# Designing a nanobody against Cas2

The target is the CRISPR-associated endoribonuclease Cas2 from Alphaproteobacteria.

Target sequence: MNRFVVCYDIASDRRRLQIAQILDAYGDRIQESVFELPVASGLMQECLDSIMDVLDLSEDNLIVYPLCAACNEKTRYFGTSSTEPRIGEESVFVI

Starting nanobody, numbered sequentially along the chain: EVQLVESGGGLVQAGGSLRLSCVASGIPISLSAMAWYRQPPGNERDWVATIKRTKTESADSVKGRFTVSRDNAKNTLYLQMNSLEPEDTATYYCWDYWNLIWGQGTLVTVSS

The predicted pose of the binder on its target:
């Protein structure tokens, strides 16, 4: 299963909340303005269509990174917070 | 395979109008967010206008003068350009956000 990482920098508090609410239906927030969406391409396209209706393209920024399964297994996590690295689909180890 | 082909460019006097077309093949244009970009001579590509699922949006520099639309029966995206200025001189490209495909471009030259 591919995953998508969505990062954003939204100028309006209202639009930022709306973007987060849309993304929350498709995946998980992993940083303040970063979501990881474990969805197929078709569902990601629906998500993006909804996001596009909210974005203000003159002042907002949003980036979608596709992450294939092999690349996802190479993701490196650092920090002492409650953020837990993944091993495979749903894995945990302590840093 | 997905292709986008622009047409309708040409030479026009300042204050004139042109209508650009972007014909899509391999995808239904009605299902994708799509955009027009332009590249002035010797410059980077600049965003012009986007058609979304329920609305459109345009850059401030063209707002009120340019209108993006689509004709689903012809699988074609349009850019209606009115009140053209010499600064609008550029190669105009259509872009599909989901399929990540550019057209080959159509040149618009606006003379004073």
């Amino acid at each position: 299963m591919n995953r998508f990482v969505v990062c954003y920098d939204i100028a309006s508090d209202r639009r930022r909340l709306q973007i987060a609410q849309i993304l929350d239906a498709y995946g998980d927030r992993i940083q303040e303005s970063v979501f990881e969406l474990p969805v197929a391409s078709g569902l990601m396209q629906e998500c993006l269509d909804s996001i596009m209706d909210v974005l203000d393209l003159s002042e907002d920024n949003l980036i979608v990174y596709p992450l294939c399964a092999a690349c996802n297994e190479k993701t490196r996590y650092f920090g002492t917070s409650s953020t837990e690295p993944r091993i495979g689909e749903e894995s945990v180890f302590v840093i | 395979e997905v292709q986008l082909v622009e047409s309708g460019g040409g030479l026009v006097q300042a204050g004139g109008s042109l209508r650009l077309s972007c014909v899509a093949s391999g995808i239904p244009i009605s299902l994708s967010a799509m955009a027009w970009y332009r590249q002035p001579p010797g410059n980077e590509r600049d965003w012009v206008a986007t058609i979304k699922r329920t609305k459109t949006e345009s850059a401030d520099s063209v707002k009120g003068r340019f209108t993006v639309s689509r004709d689903n029966a012809k699988n074609t995206l349009y850019l209606q350009m009115n009140s053209l200025e010499p600064e609008d001189t550029a190669t105009y490209y259509c872009w599909d956000y989901w399929n990540l495909i550019w057209g080959q471009g159509t040149l618009v030259t606006v003379s004073s």

Every structure and outcome here is computed, and none is measured in a laboratory.

## R53M/T54A/Y97D

What happens when R53M/T54A/Y97D alters two of the binder's loops, CDR2 and CDR3?

Prediction: Binding is expected to diminish sharply, so the starting design remains the reference, the best design so far. In it, binder R53 forms a salt bridge with target D53, binder T54 hydrogen-bonds to the same aspartate, and binder Y97 rests against target M52. The variant cannot be placed reliably. Removing partners for an acid while adding negative charge plausibly hurts, though the effects cannot be separated.

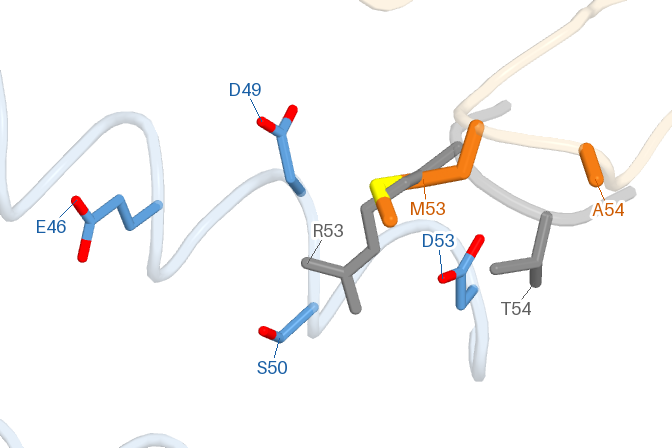
R53M/T54A is overlaid on the reference pose, with old side chains gray, new ones orange, and target E46, D49, S50 and D53 blue. The close-ups each come from a single predicted structure, whose polar contacts are dashed; a bond that most other predictions lack is treated as absent in the text.

## T54N

Can one small polar residue replace another in CDR2, as in T54N?

Prediction: This substitution is predicted to diminish binding greatly. Binder T54 lies against target D53 and hydrogen-bonds to it through both backbone and side chain. Asparagine can also donate hydrogen bonds, yet no dependable complex emerges. Its different reach may suit the present loop poorly.

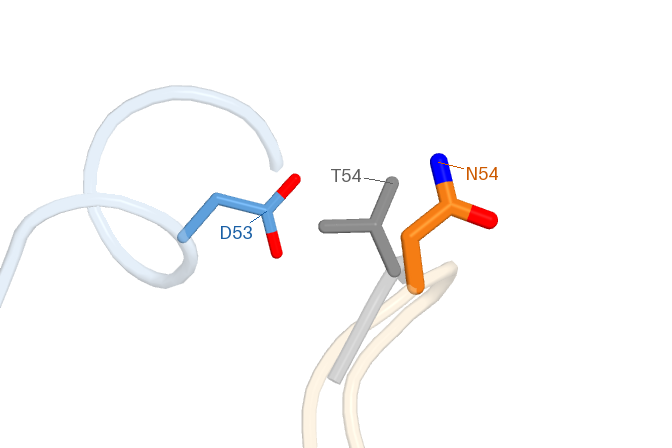
T54N is superimposed on the reference pose beside target D53.

## A33I

How does the binder respond to a larger hydrophobic residue in CDR1, A33I?

Prediction: Modelled binding diminishes steeply. Binder A33 touches target M52, and isoleucine is chemically a reasonable partner for methionine. The variant's position is uncertain, however, so it is only an inference that the extra bulk fits badly among its current neighbours.

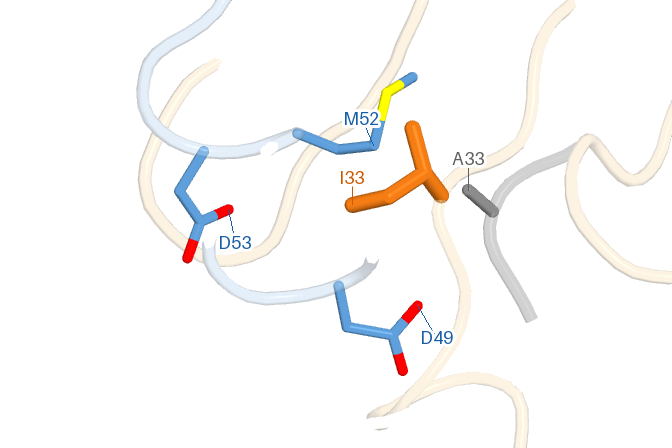
A33I is shown with target D49, M52 and D53.

## R53K/K55T/W98F

What does R53K/K55T/W98F do across CDR2 and CDR3?

Prediction: It is predicted to diminish binding. In the reference, binder R53 pairs with the charge of target D53, and binder K55 hydrogen-bonds to that residue's backbone. Binder W98 spreads over target S41, M44, Q45 and L48, with a hydrogen bond to Q45. Phenylalanine is smaller and its ring cannot make that bond, which may contribute, but the variant's contacts are unresolved.

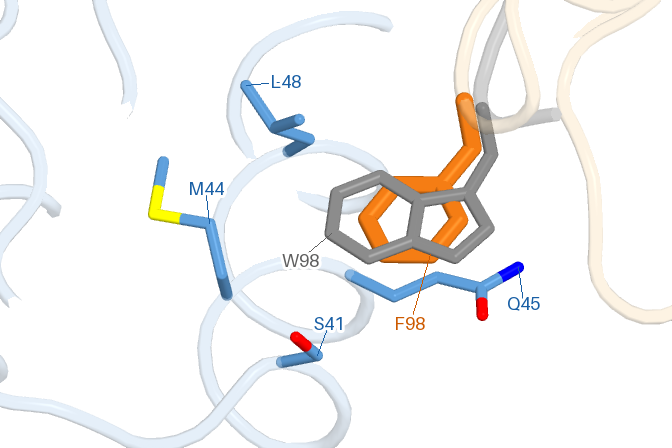
W98F appears with target S41, M44, Q45 and L48.

## T50I/E57M/W98A

Where does T50I/E57M/W98A, with nonpolar replacements in CDR2 and CDR3, take the design?

Prediction: Computed binding is greatly diminished. Binder T50 and E57 both lean on target L57, and E57 hydrogen-bonds to the backbone of target L57 and S58. The variant has no trustworthy placement. Methionine cannot offer comparable polar bonds, and alanine removes the whole ring system of binder W98, so there are several possible causes.

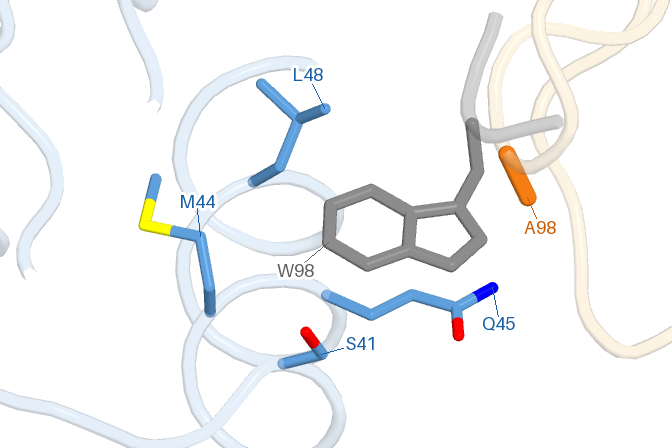
W98A is laid over the reference pose near target S41, M44, Q45 and L48.

## L31F/K52M/E57R

What follows when L31F/K52M/E57R adds a ring to CDR1 and rearranges the charges of CDR2?

Prediction: The combination is expected to diminish binding severely. Binder L31 only grazes target Q45 and D49, whereas binder K52 hydrogen-bonds to the backbone of target M52 and L55. Methionine lacks that donor group. Arginine at binder position 57 could in principle complement target D56, but without a credible complex its own effect is unknown.

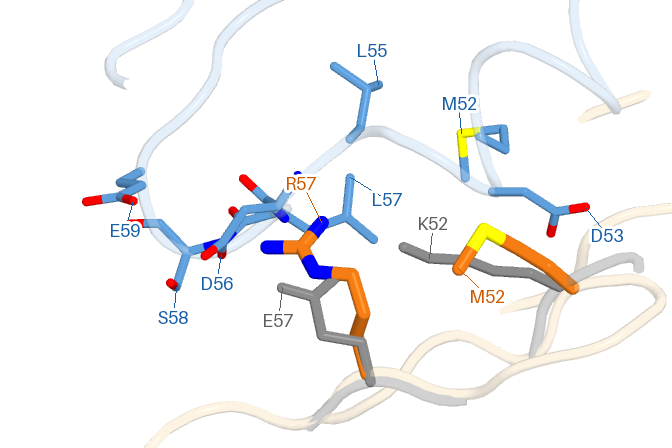
K52M/E57R is overlaid on the reference pose near target M52, L55, D56 and L57.

## T54I

Threonine and isoleucine branch alike, so how does T54I fare in CDR2?

Prediction: Binding is predicted to diminish strongly. Isoleucine lacks the hydroxyl that binder T54 offers to target D53, and the variant finds no convincing position. Since polar asparagine also fares badly, this version of the loop seems to depend on threonine's shape and polarity together.

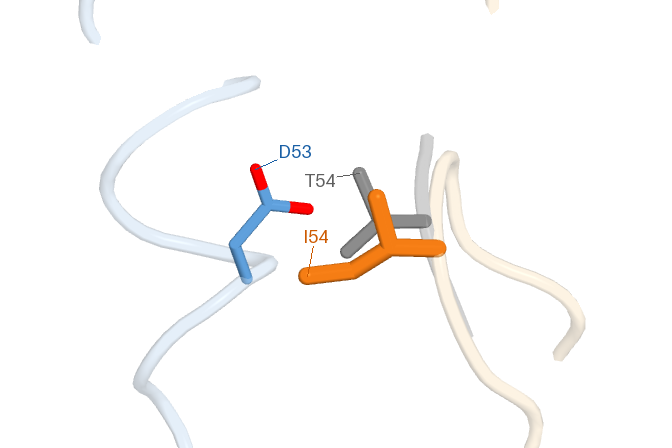
T54I is drawn next to target D53.

## Y97E

What is the effect of an acid in CDR3 through Y97E alone?

Prediction: Expected binding diminishes by a wide margin. Binder Y97 sits against target M52, while the glutamate's contacts cannot be established. Trading an aromatic ring for a charge probably sacrifices nonpolar packing, a reading that also fits the earlier variant containing Y97D.

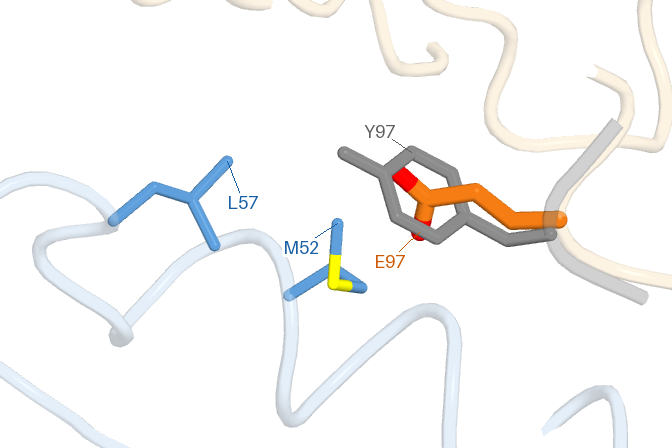
Y97E is mapped onto the reference pose with target M52 and L57.

## L31F/A33V/K52R

How does L31F/A33V/K52R, which enlarges side chains in CDR1 and CDR2, compare with the reference?

Prediction: It is predicted to diminish binding heavily, and the starting design remains the reference. Binder A33 and K52 both contact target M52, with binder L31 at the fringe of the interface. Enlarging both neighbours of that methionine might crowd it, although the modelled complex is too uncertain to show this.

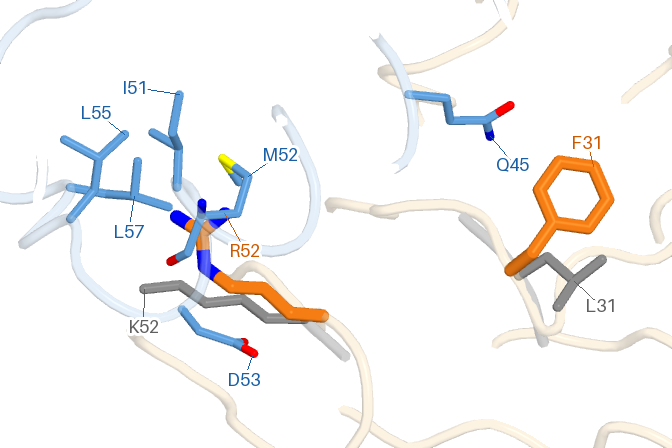
L31F/K52R is superimposed on the reference pose near target Q45, M52, L55 and L57.

## E57Q

What comes of turning a CDR2 acid into its amide with E57Q?

Prediction: This substitution is predicted to boost binding greatly, and the variant becomes the reference. Binder E57 holds a negative charge close to target D56. Glutamine hydrogen-bonds to that aspartate instead, while keeping the packing against target D56 and L57 and the bond to the L57 backbone. Replacing repulsion with a hydrogen bond likely explains the gain, which comes despite losing the bond to the target S58 backbone and the salt bridge between binder R53 and target D53.

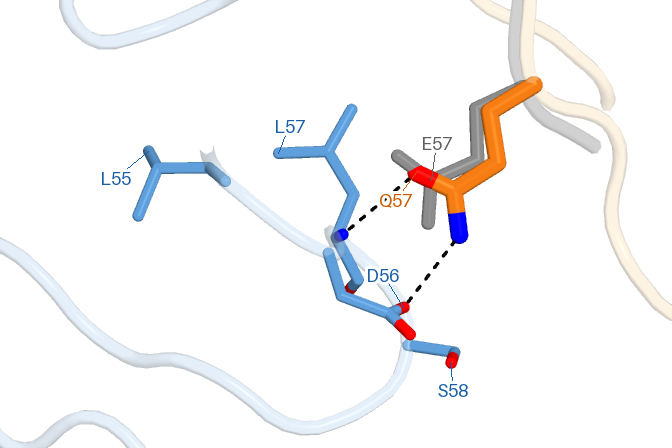
E57Q is shown with target L55, D56, L57 and S58.

## T54N with Q57 in place

With E57Q carried forward, what does T54N do?

Prediction: Modelled binding again diminishes sharply, and the substitution is dropped. Binder T54 still holds target D53 through backbone and side-chain hydrogen bonds, and the asparagine variant again lacks a reliable placement. Neutralizing binder position 57 is apparently not enough to accommodate it.

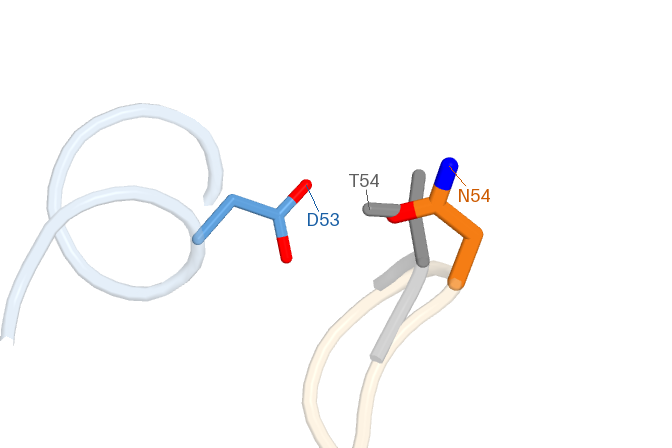
T54N is laid onto the reference pose next to target D53.

## A33I/K52S/T54N

What happens when CDR1 and CDR2 change together in A33I/K52S/T54N?

Prediction: The combination is predicted to boost binding and becomes the reference. Binder I33 reaches target L48 as well as M52. Binder S52 still touches target M52 but gives up the lysine's hydrogen bonds to the target backbone and its contact with target L57. Binder N54 keeps a side-chain hydrogen bond to target D53.

The surroundings adjust too. Binder framework residue W47 gains contact with target S58, binder K55 settles against target D53, and the backbone of binder R53 switches its hydrogen bond from target D53 to D49. Binder Q57 lets go of target D56.

A33I and T54N each diminish predicted binding greatly when tried alone, so context matters. The smaller serine may give the loops room to accommodate them, but no variant isolates K52S.

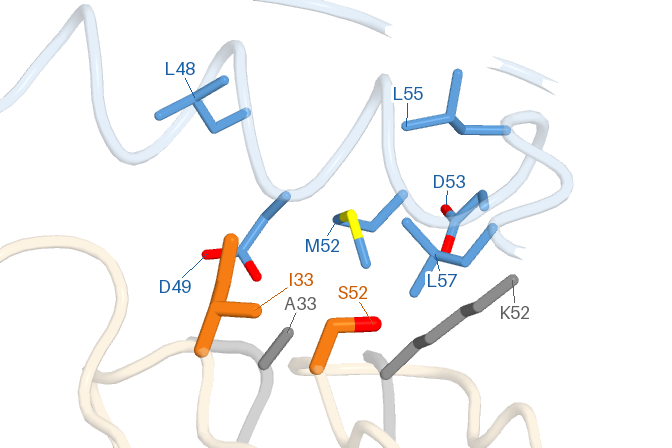
A33I/K52S appears with target L48, D49, M52, D53, L55 and L57.

## Y97R

How does a positive charge in CDR3, Y97R, affect the new reference?

Prediction: Binding is expected to diminish drastically. Binder Y97 now only brushes target L57, and the arginine variant cannot be positioned with confidence, so the contacts do not explain the size of the loss. Because charges of either sign fare badly here, the ring may help support the binder's own loop.

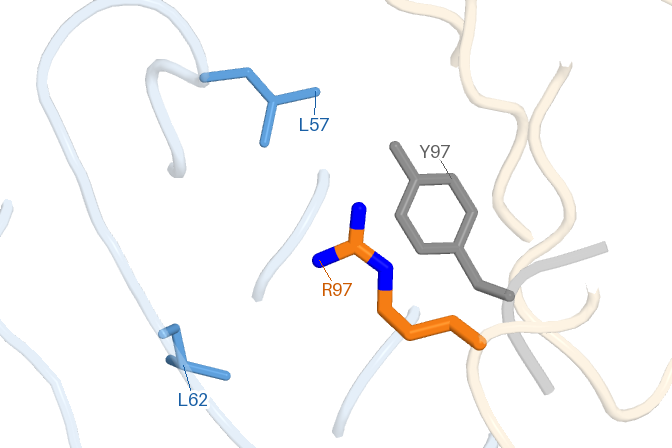
Y97R is drawn with target L57 and L62.

## P28I/S30E/S32N

What does reworking CDR1 with P28I/S30E/S32N bring?

Prediction: Computed binding is essentially unchanged, and the reference stays. None of the original residues touches the target consistently, nor do binder I28 and E30. Binder N32 gains a hydrogen bond to target Q45, while binder R53 loses a salt bridge that it makes with target E46 in the reference. These changes may offset each other.

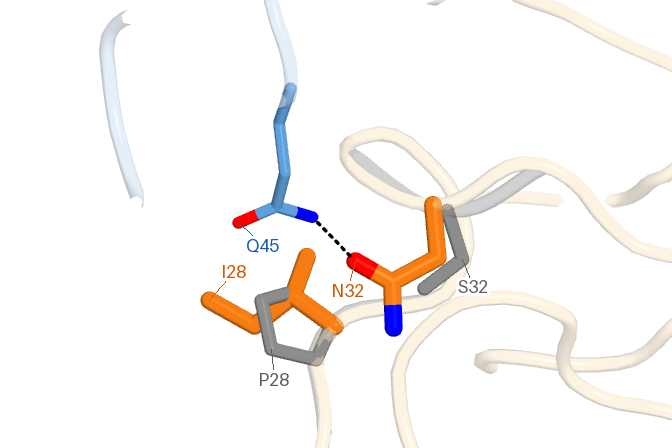
P28I/S32N is shown with target Q45.

## P28I/I29V/S30E

What if the CDR1 substitutions are P28I/I29V/S30E instead?

Prediction: Binding is predicted to hold about level, and the substitutions are not kept. These binder positions make no lasting contact with the target before or after, which probably explains why they tolerate both the loss of a proline and a new charge.

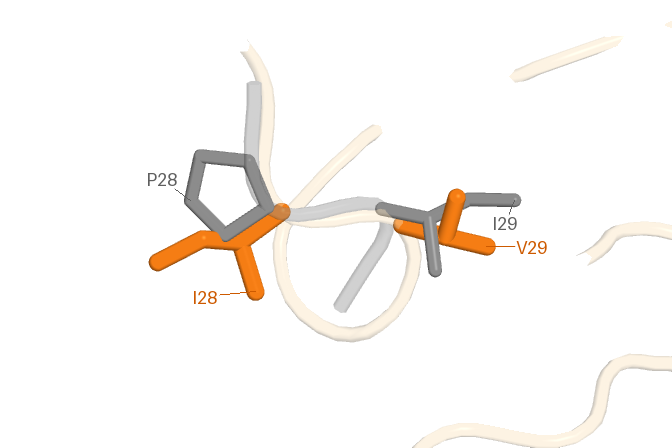
P28I/I29V is shown with no target residue near enough to draw.

## R53K/K55R/W98Y

How does R53K/K55R/W98Y fare, keeping each CDR2 and CDR3 side chain in its chemical class?

Prediction: These substitutions are expected to diminish binding. Binder K53 still touches target D49 but lacks the arginine's salt bridges to target E46 and D49, as well as its backbone hydrogen bond. Binder Y98 contacts only target Q45, whereas tryptophan also covers F4, S41, M44 and L48. Binder R55 adds hydrogen bonds to the backbone of target M52 and L55, apparently too little to compensate.

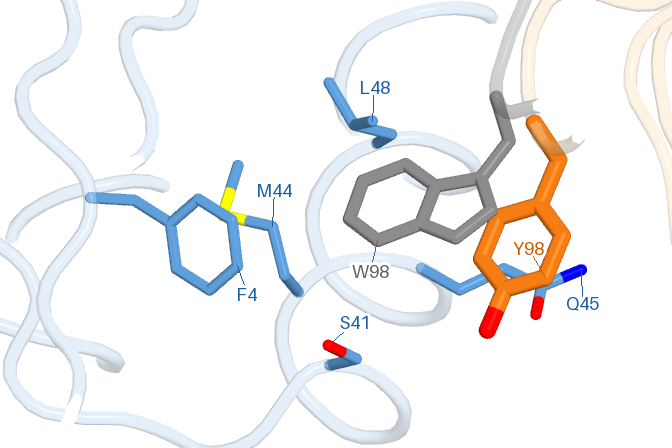
W98Y appears with target F4, S41, M44, Q45 and L48.

## T50Y/Q57N/Y97P

What results from reshaping CDR2 and CDR3 with T50Y/Q57N/Y97P?

Prediction: Modelled binding is greatly diminished, so the reference stands. Binder T50 and Q57 both rest on target L57, and Q57 hydrogen-bonds to the backbone of target L55 and L57. Tyrosine might crowd this loop, asparagine might fall short of it, and proline might distort CDR3. With no dependable structure for the variant, these remain conjectures.

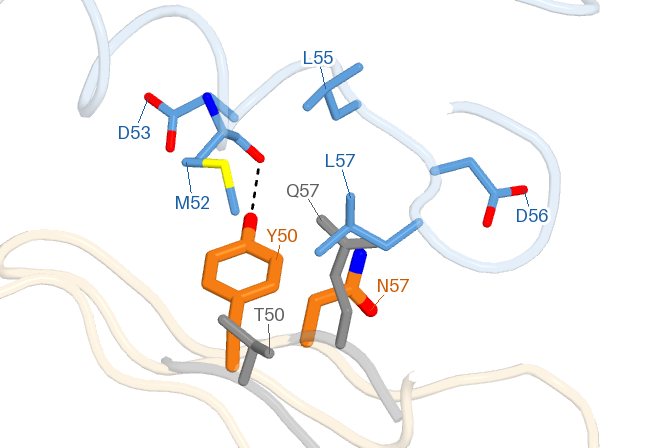
T50Y/Q57N is shown with target M52, D53, L55, D56 and L57.

## What this target wants from a binder

The best design overall carries A33I/K52S/T54N/E57Q. Together these substitutions are predicted to boost binding greatly over the start, with moderate confidence in the modelled interface.

Final nanobody: EVQLVESGGGLVQAGGSLRLSCVASGIPISLSIMAWYRQPPGNERDWVATISRNKTQSADSVKGRFTVSRDNAKNTLYLQMNSLEPEDTATYYCWDYWNLIWGQGTLVTVSS

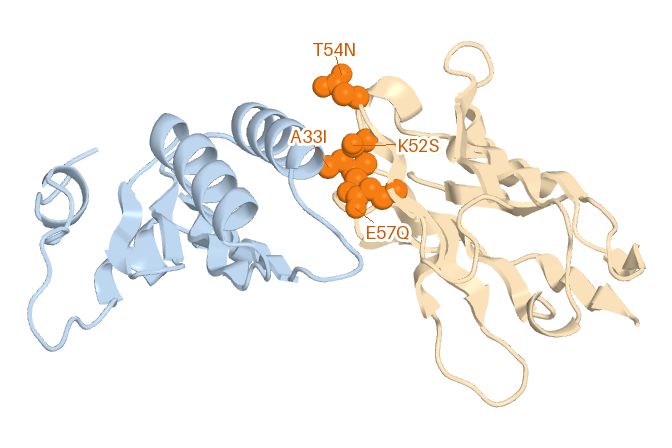
The whole final complex shows the target in pale blue and the binder in pale orange, with side chains that differ from the start as orange spheres.

The predictions favor covering the target's hydrophobic helical surface. Tryptophan at binder position 98 spans target F4, S41, M44, Q45 and L48, and every variant replacing it fares worse, though always alongside other substitutions. Binder I33 and the small S52 meet target M52, and are favored as a set with N54.

The target's acids appear to suit positive or neutral polar partners: binder R53 for target E46 and D49, and binder N54 and K55 for target D53. At the adjoining loop, binder W47, T50 and Q57 gather around target L57. The clearest single preference is for neutral glutamine over glutamate at binder position 57, near target D56.

The predictions disfavor replacing binder Y97 with a charged residue, shrinking W98, or introducing A33I or T54N alone. Binder positions 28 to 30 tolerate the substitutions tried but offer no predicted gain.